# Mutational analysis of a minibinder against a Streptomyces STAS domain-containing protein

Target, a STAS domain-containing protein from Streptomyces: MPDPPSAHDPHEHHGFRGVGSRILHPFHRHTAEVVPHPGHVVVRLSGEITSENADQIGEGLREVLLTRPPILEIDLAWVTYLSCDGCRAVFIALLAARPHGTRVIVTHADSRTRPTLTQLGLTRVLDIYEETGPYHS

Starting design, a 67-residue helical minibinder: MDDEDLLEALKNYIRYLIKNMNSGDKKYKEELKQVKKMLSKAIDEKIIVDDEIFEKMKEFLKELEKQ

In silico complex, binder last:
């Protein structure tokens, strides 16, 4: 029996069964995660990116941007679907990055994600790559 | 990236939402509300530094509030 919920989760941070995320996010398949990288910040998105998780992902990106990296890379390699509504996460990141002068790039944008980015004109705003970006060293 | 390209991308997103609102799905109306809040925050924080683009963004938001 899956728990808990209910109860549950009676003490939100006691966390064991039913807690899917190591980072306090309840939906691990929609979780942004910071990937270690010298010199800039990489955030890997995974799963389906839609209106249901865009604000959570965008807030995580905004939090990362508080460190004022010279470059934020949004890695889409594990994204299986990106809706136009999901792109709100990208807009949140772009707006948060501008006061700091952070350059936002998108990597691994393939046939599952690039058409949506193009449809919204984000290809004029972001540097978008089908594979690894130029700043991996 | 310049401020005009960012504004145009935001407009494209909003046009997508408006195009889909005719379905009667409350999701699109709520989504448009969230985008209006995002734009208002960007205006209040002066994230767009070009004054002409800033005024265009304010005008666009005003037109959206009529819908």
């Amino acid at each position: 029996m899956p728990d808990p919920p209910s109860a549950h989760d009676p003490h939100e941070h006691h966390g064991f069964r039913g807690v899917g995320s190591r980072i306090l996010h309840p939906f691990h398949r929609h979780t942004a995660e910071v990937v270690p990288h010298p010199g800039h910040v990489v955030v890997r998105l995974s799963g389906e990116i839609t209106s249901e998780n865009a604000d959570q992902i965008g807030e995580g990106l905004r939090e990362v941007l508080l460190t004022r990296p010279p470059i934020l890379e949004i890695d889409l390699a594990w994204v299986t679907y990106l809706s136009c509504d999901g792109c709100r996460a990208v807009f949140i990141a772009l707006l948060a990055a501008r006061p700091h002068g952070t350059r936002v790039i998108v990597t691994h944008a393939d046939s599952r994600t690039r058409p949506t980015l193009t449809q919204l004109g984000l290809t004029r705003v972001l540097d978008i790559y089908e594979e690894t970006g130029p700043y991996h060293s | 990236m310049d401020d005009e390209d960012l504004l145009e991308a935001l407009k494209n997103y909003i046009r997508y939402l408006i195009k889909n609102m005719n379905s009667g799905d409350k999701k699109y109306k709520e989504e448009l509300k969230q985008v209006k809040k995002m734009l208002s925050k960007a205006i209040d924080e002066k994230i767009i530094v070009d004054d002409e683009i800033f005024e265009k963004m304010k005008e666009f938001l005003k037109e959206l509030e009529k819908q």

The target site is mostly helical. Its hydrophobic center comprises F91, I92, L94, L95, L120, L122 and V125, with C84, D85 and R88 on one side and R98 and R124 on the other. The binder approaches it mainly through helices 1 and 2 and the loop that follows them. All structures and binding outcomes here are computed predictions, not measurements.

Each mutant is made from, and compared with, the best design so far, called the working design.

## 1. L6D/M38V

Binder L6, in helix 1, rests against target L94, while binder M38, in helix 2, touches target F91, I92 and L95. Predicted affinity decreases sharply, and both mutations are discarded. The mutant cannot be placed reliably on the target. Burying an aspartate among hydrophobic residues is a plausible cause, although the two mutations are not separated.

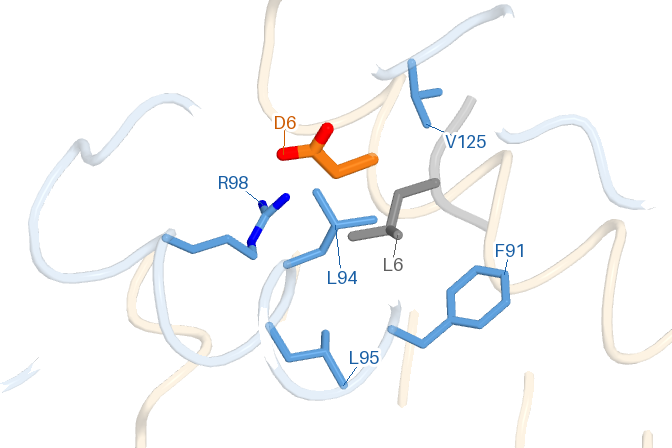
L6D near target F91, L94, L95, R98 and V125, with the old side chain gray, the new one orange and target residues blue, as in all close-ups. In every panel, a dashed line is a polar contact in that particular model; some don't hold up in repeat predictions, and the text doesn't count them.

## 2. M38G

This mutation removes the binder side chain that lies against target F91, I92 and L95. Predicted binding is essentially unchanged, and M38 stays. Glycine makes no persistent contact, binder A42 leaves target L95, and binder K41 no longer sits near the like-charged target R62. The methionine appears dispensable, which casts suspicion on L6D in mutant 1.

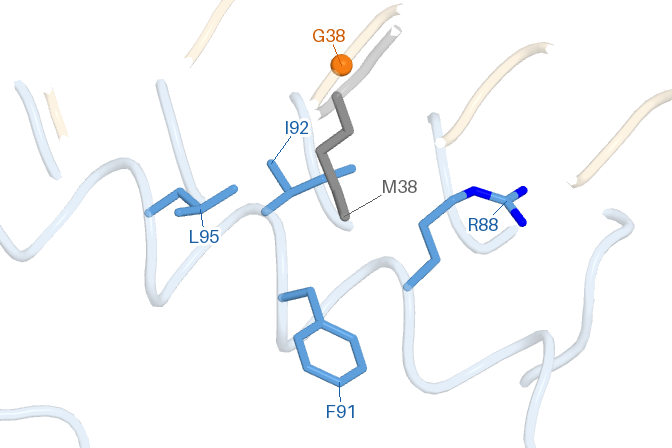
M38G with target R88, F91, I92 and L95.

## 3. L10H/Y13D

In binder helix 1, L10 and Y13 both touch target F91. The tyrosine also contacts target L120 and D85, hydrogen-bonding to the latter's backbone. By the model, the mutant is far less likely to bind, and it is dropped. No dependable bound arrangement emerges. Polar replacements probably suit the surface around F91 poorly, but neither can be blamed individually.

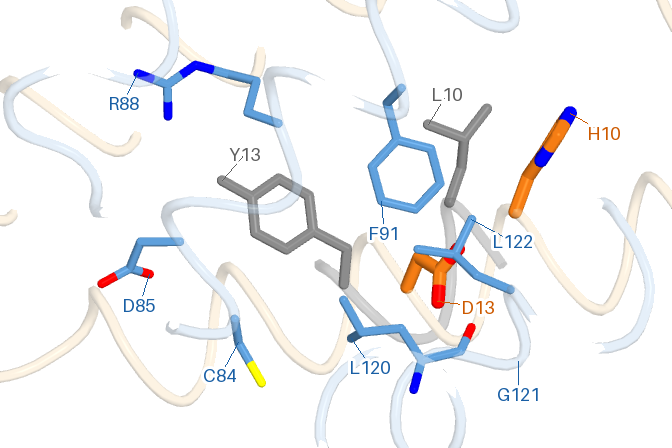
L10H/Y13D laid onto the earlier design's pose, with target residues including D85, R88, F91 and L120.

## 4. Y13R

Here the binder tyrosine spanning target D85, F91 and L120 is replaced alone. Predicted binding is much weaker, so Y13 remains. The model finds no convincing placement for the mutant. Although arginine could in principle pair with target D85, it lacks the aromatic ring and may be repelled by target R88.

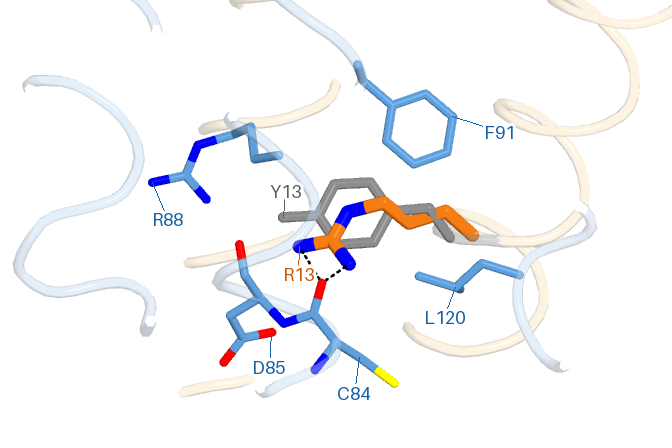
Y13R with target C84, D85, R88, F91 and L120.

## 5. L6Y/K41H

Binder L6 contacts target L94, and binder K41, in helix 2, lies near the positive charge of target R62. Predicted affinity increases, and both mutations enter the working design. Y6 reaches target F91, L94, L95 and V125 and hydrogen-bonds to the F91 backbone, while binder A9 gains contact with target L122. H41 has no stable partner. Broader packing and relief of charge repulsion could each contribute.

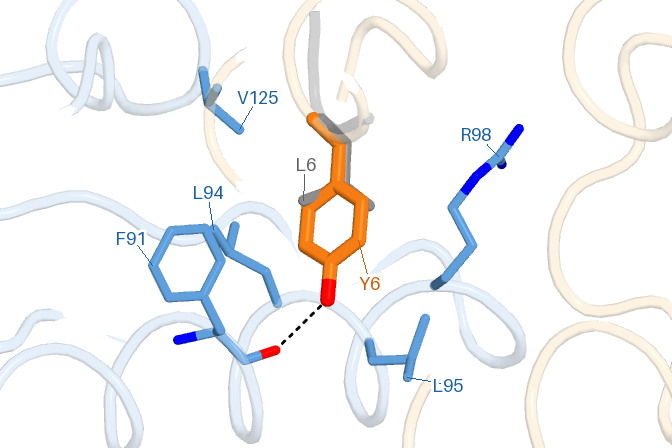
L6Y with target F91, L94, L95, R98 and V125.

## 6. Y13H

Binder Y13 now touches target C84, D85, R88, F91 and L120 and retains its bond to the D85 backbone. With histidine the modelled interface deteriorates, and tyrosine is kept. H13 still meets C84, F91 and L120 but loses D85 and R88, and binder A9 parts from target L122. The smaller ring seems unable to bridge the hydrophobic center and its polar border.

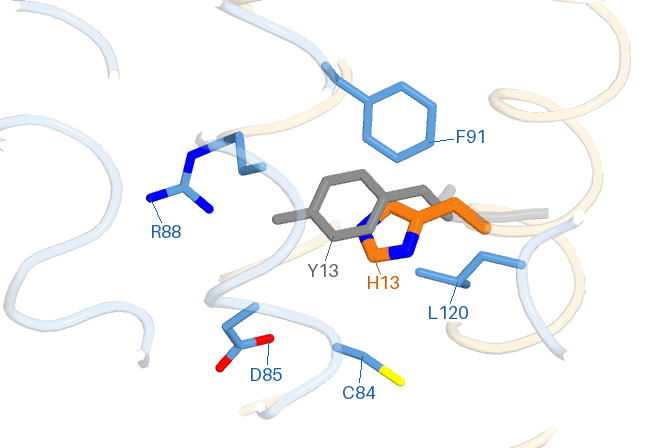
Y13H with target C84, D85, R88, F91 and L120.

## 7. D3H/D5E

Early in helix 1, binder D3 and D5 form salt bridges with target R98 and R124, respectively. Predicted binding is weaker, and neither mutation is retained. H3 touches and hydrogen-bonds to R98, and E5 still lies against R124, but both salt bridges disappear. Lost charge pairing is the likely cost, with each mutation's share unresolved.

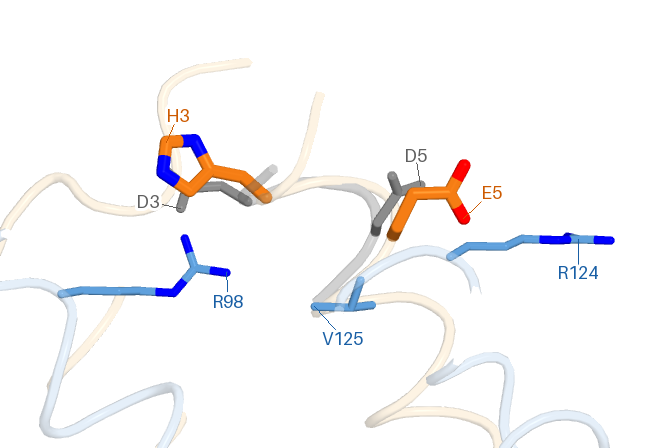
D3H/D5E with target R98, R124 and V125.

## 8. N12Y

Binder N12, in helix 1, contacts target L120 and hydrogen-bonds to its backbone. A large decrease in predicted affinity follows, and the mutation is rejected. Y12 touches target Q119 and L120 without that bond. Binder A9 gains target V125, but binder M1, D5 and Y6 lose target R98, R124 and V125, respectively. These distant changes suggest that the rigid, bulky ring shifts the helix.

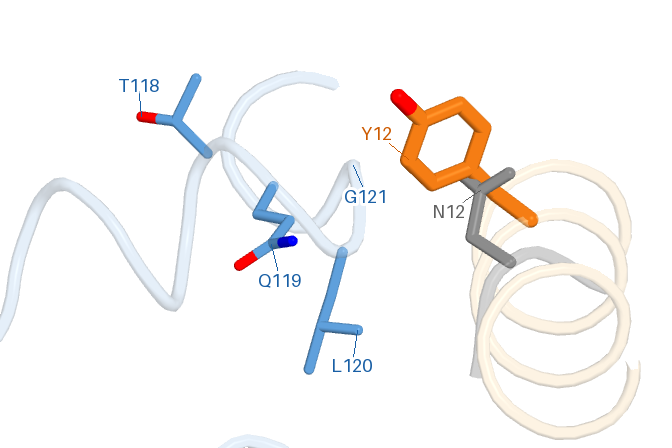
N12Y with target T118, Q119, L120 and G121.

## 9. Y6L

This reversion keeps binder H41 but removes the tyrosine that contacts target F91, L94, L95 and V125. The mutant is less likely to bind, by the model, so Y6 stays. Leucine reaches only L94 and L95 and cannot form the hydrogen bond to F91, and binder A9 loses target L122. The comparison isolates a benefit of Y6, probably from its reach and its hydroxyl group.

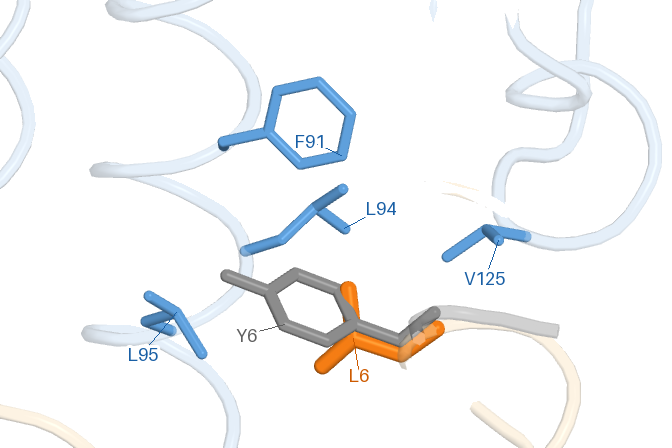
Y6L with target F91, L94, L95 and V125.

## 10. E31S

Binder E31, in helix 2, lies against target R88 and forms a salt bridge with it. The modelled interface improves greatly, and S31 joins the working design. Serine hydrogen-bonds to both target D85 and R88. Binder Y13 exchanges its backbone bond for hydrogen bonds to the same pair, and binder Q34 gains contact with target D55. A small neutral hydroxyl probably suits these opposite charges better than glutamate, which sits close to the like-charged D85 in the starting design.

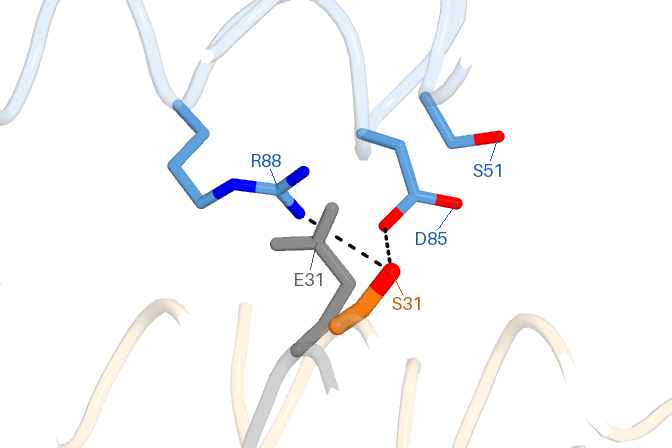
E31S with target S51, D85 and R88.

## 11. N12Q/Y16V

Binder N12 bonds to the backbone of target L120, and binder Y16, a turn further along helix 1, touches target C84. Predicted affinity holds about level, leaving the working design as it is. Q12 and V16 keep those neighbors, although the hydrogen bond is lost, as is the contact between binder A9 and target L122. Neither that bond nor the ring at position 16 appears essential.

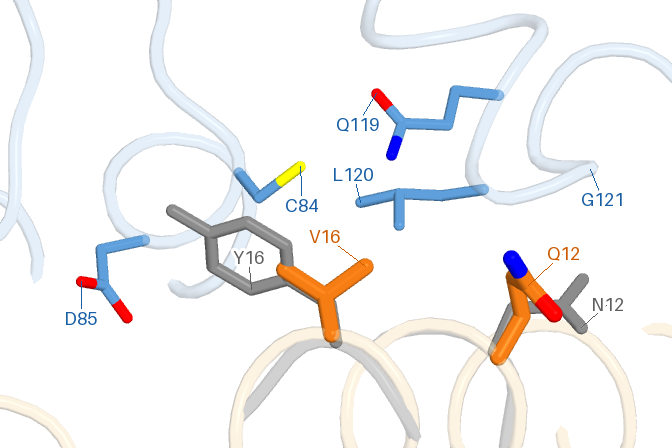
N12Q/Y16V with target C84, D85, Q119, L120 and G121.

## 12. N12R

The binder asparagine beside target L120 now becomes a long, charged residue. By the model, binding is about as likely as before, and N12 is retained. R12 still touches L120 and bonds instead to the backbone of target Q119. Flexibility may let arginine and glutamine fit where tyrosine does not.

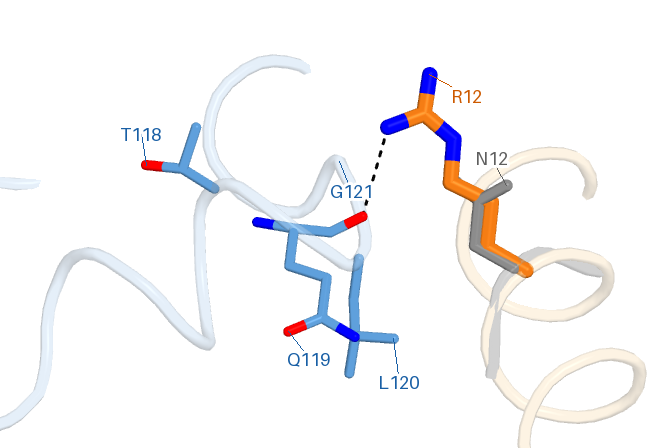
N12R with target T118, Q119, L120 and G121.

## 13. I48G

Binder I48, in the loop after helix 2, leans on target L95. Predicted binding is stronger, and G48 is carried forward. Glycine only grazes target R98, so the contacts do not explain the gain. Extra backbone freedom may help the loop settle.

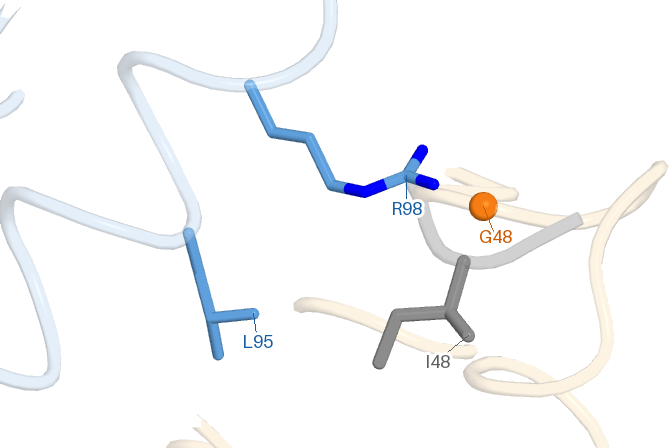
I48G with target L95 and R98.

## 14. L17E

Binder L17, in helix 1, makes only marginal contact with target D85. Predicted affinity decreases steeply, and leucine stays. No reliable complex is obtained. Glutamate may repel D85 or disturb the packing of the binder's own helices, so a residue with little target contact is not necessarily free to change.

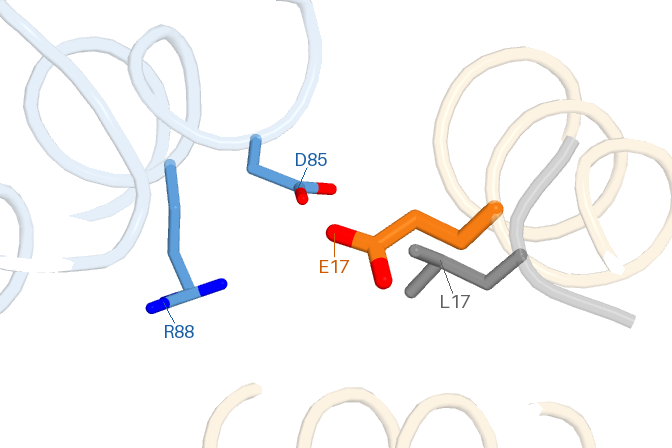
L17E with target D85 and R88.

## 15. D51P

Binder D51, a loop residue, forms a salt bridge with target R98. The modelled interface deteriorates, and the mutation is set aside. Proline has no lasting contact with the target. The missing charge pair is the simplest explanation, though proline may also constrain the loop.

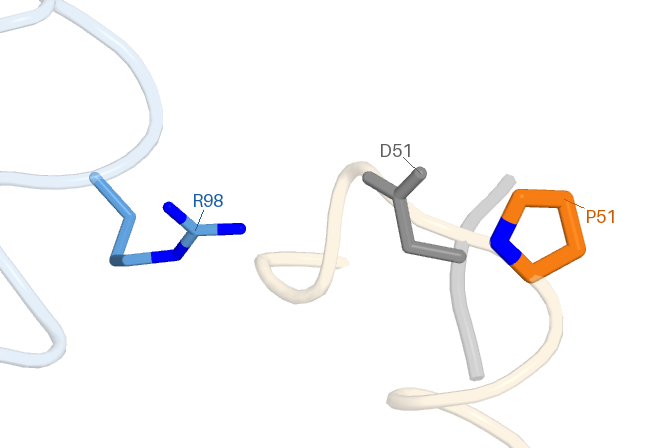
D51P with target R98.

## 16. D5E/Y16T

Binder D5 lies against target R124, and binder Y16 against target C84. There is little change in predicted binding, and neither mutation is adopted. E5 touches target R124 and V125, while T16 only brushes C84. Binder Y13 loses target L120, and binder S31 loses its bond to target R88. Unless the mutations offset each other, both are tolerated, which points tentatively to D3H as the liability in mutant 7.

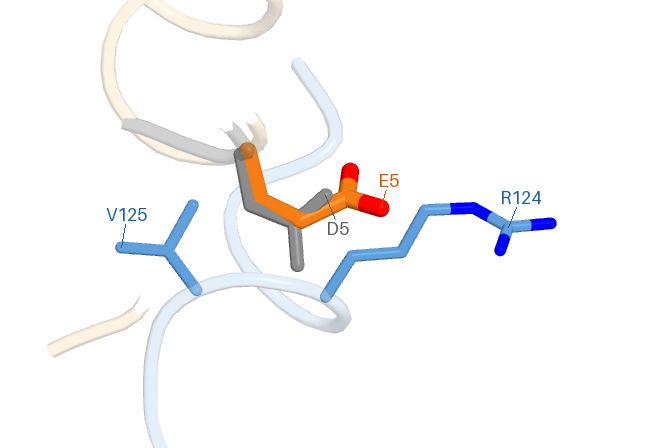
D5E with target R124 and V125.

## Final design and target preferences

The best design carries L6Y/E31S/K41H/I48G. Its predicted binding is much stronger than that of the starting design, and its interface is modelled with confidence.

Final sequence: MDDEDYLEALKNYIRYLIKNMNSGDKKYKESLKQVKKMLSHAIDEKIGVDDEIFEKMKEFLKELEKQ

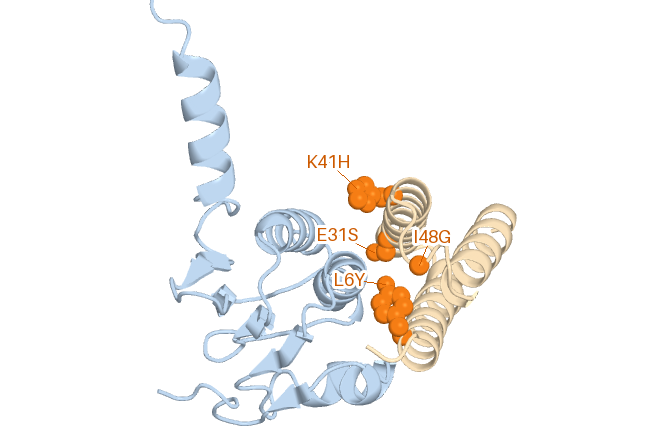
The final complex, with the target pale blue, the binder pale orange and side chains that differ from the start shown as orange spheres.

The predictions favor two tyrosines on binder helix 1, each combining broad packing with hydrogen bonding. Y6 covers target F91, L94, L95 and V125, while Y13 links target F91 and L120 to D85 and R88. Facing that charged pair, a small neutral hydroxyl at binder position 31 is strongly preferred to glutamate. Acidic residues at binder positions 51 and, less certainly, 3 suit target R98. Binder M1, A9, L10, M38, I47 and M57 complete the hydrophobic contact, although M38 appears dispensable.

The model also prefers glycine to isoleucine at binder position 48, accepts flexible polar residues at 12 and seems to tolerate smaller ones at 16. Binder H41 touches target R62 in the final complex but has no separately established benefit. The predictions argue against a charged residue or histidine at binder position 13, a bulky ring at 12, an acid at 17 or probably at 6, and proline at 51.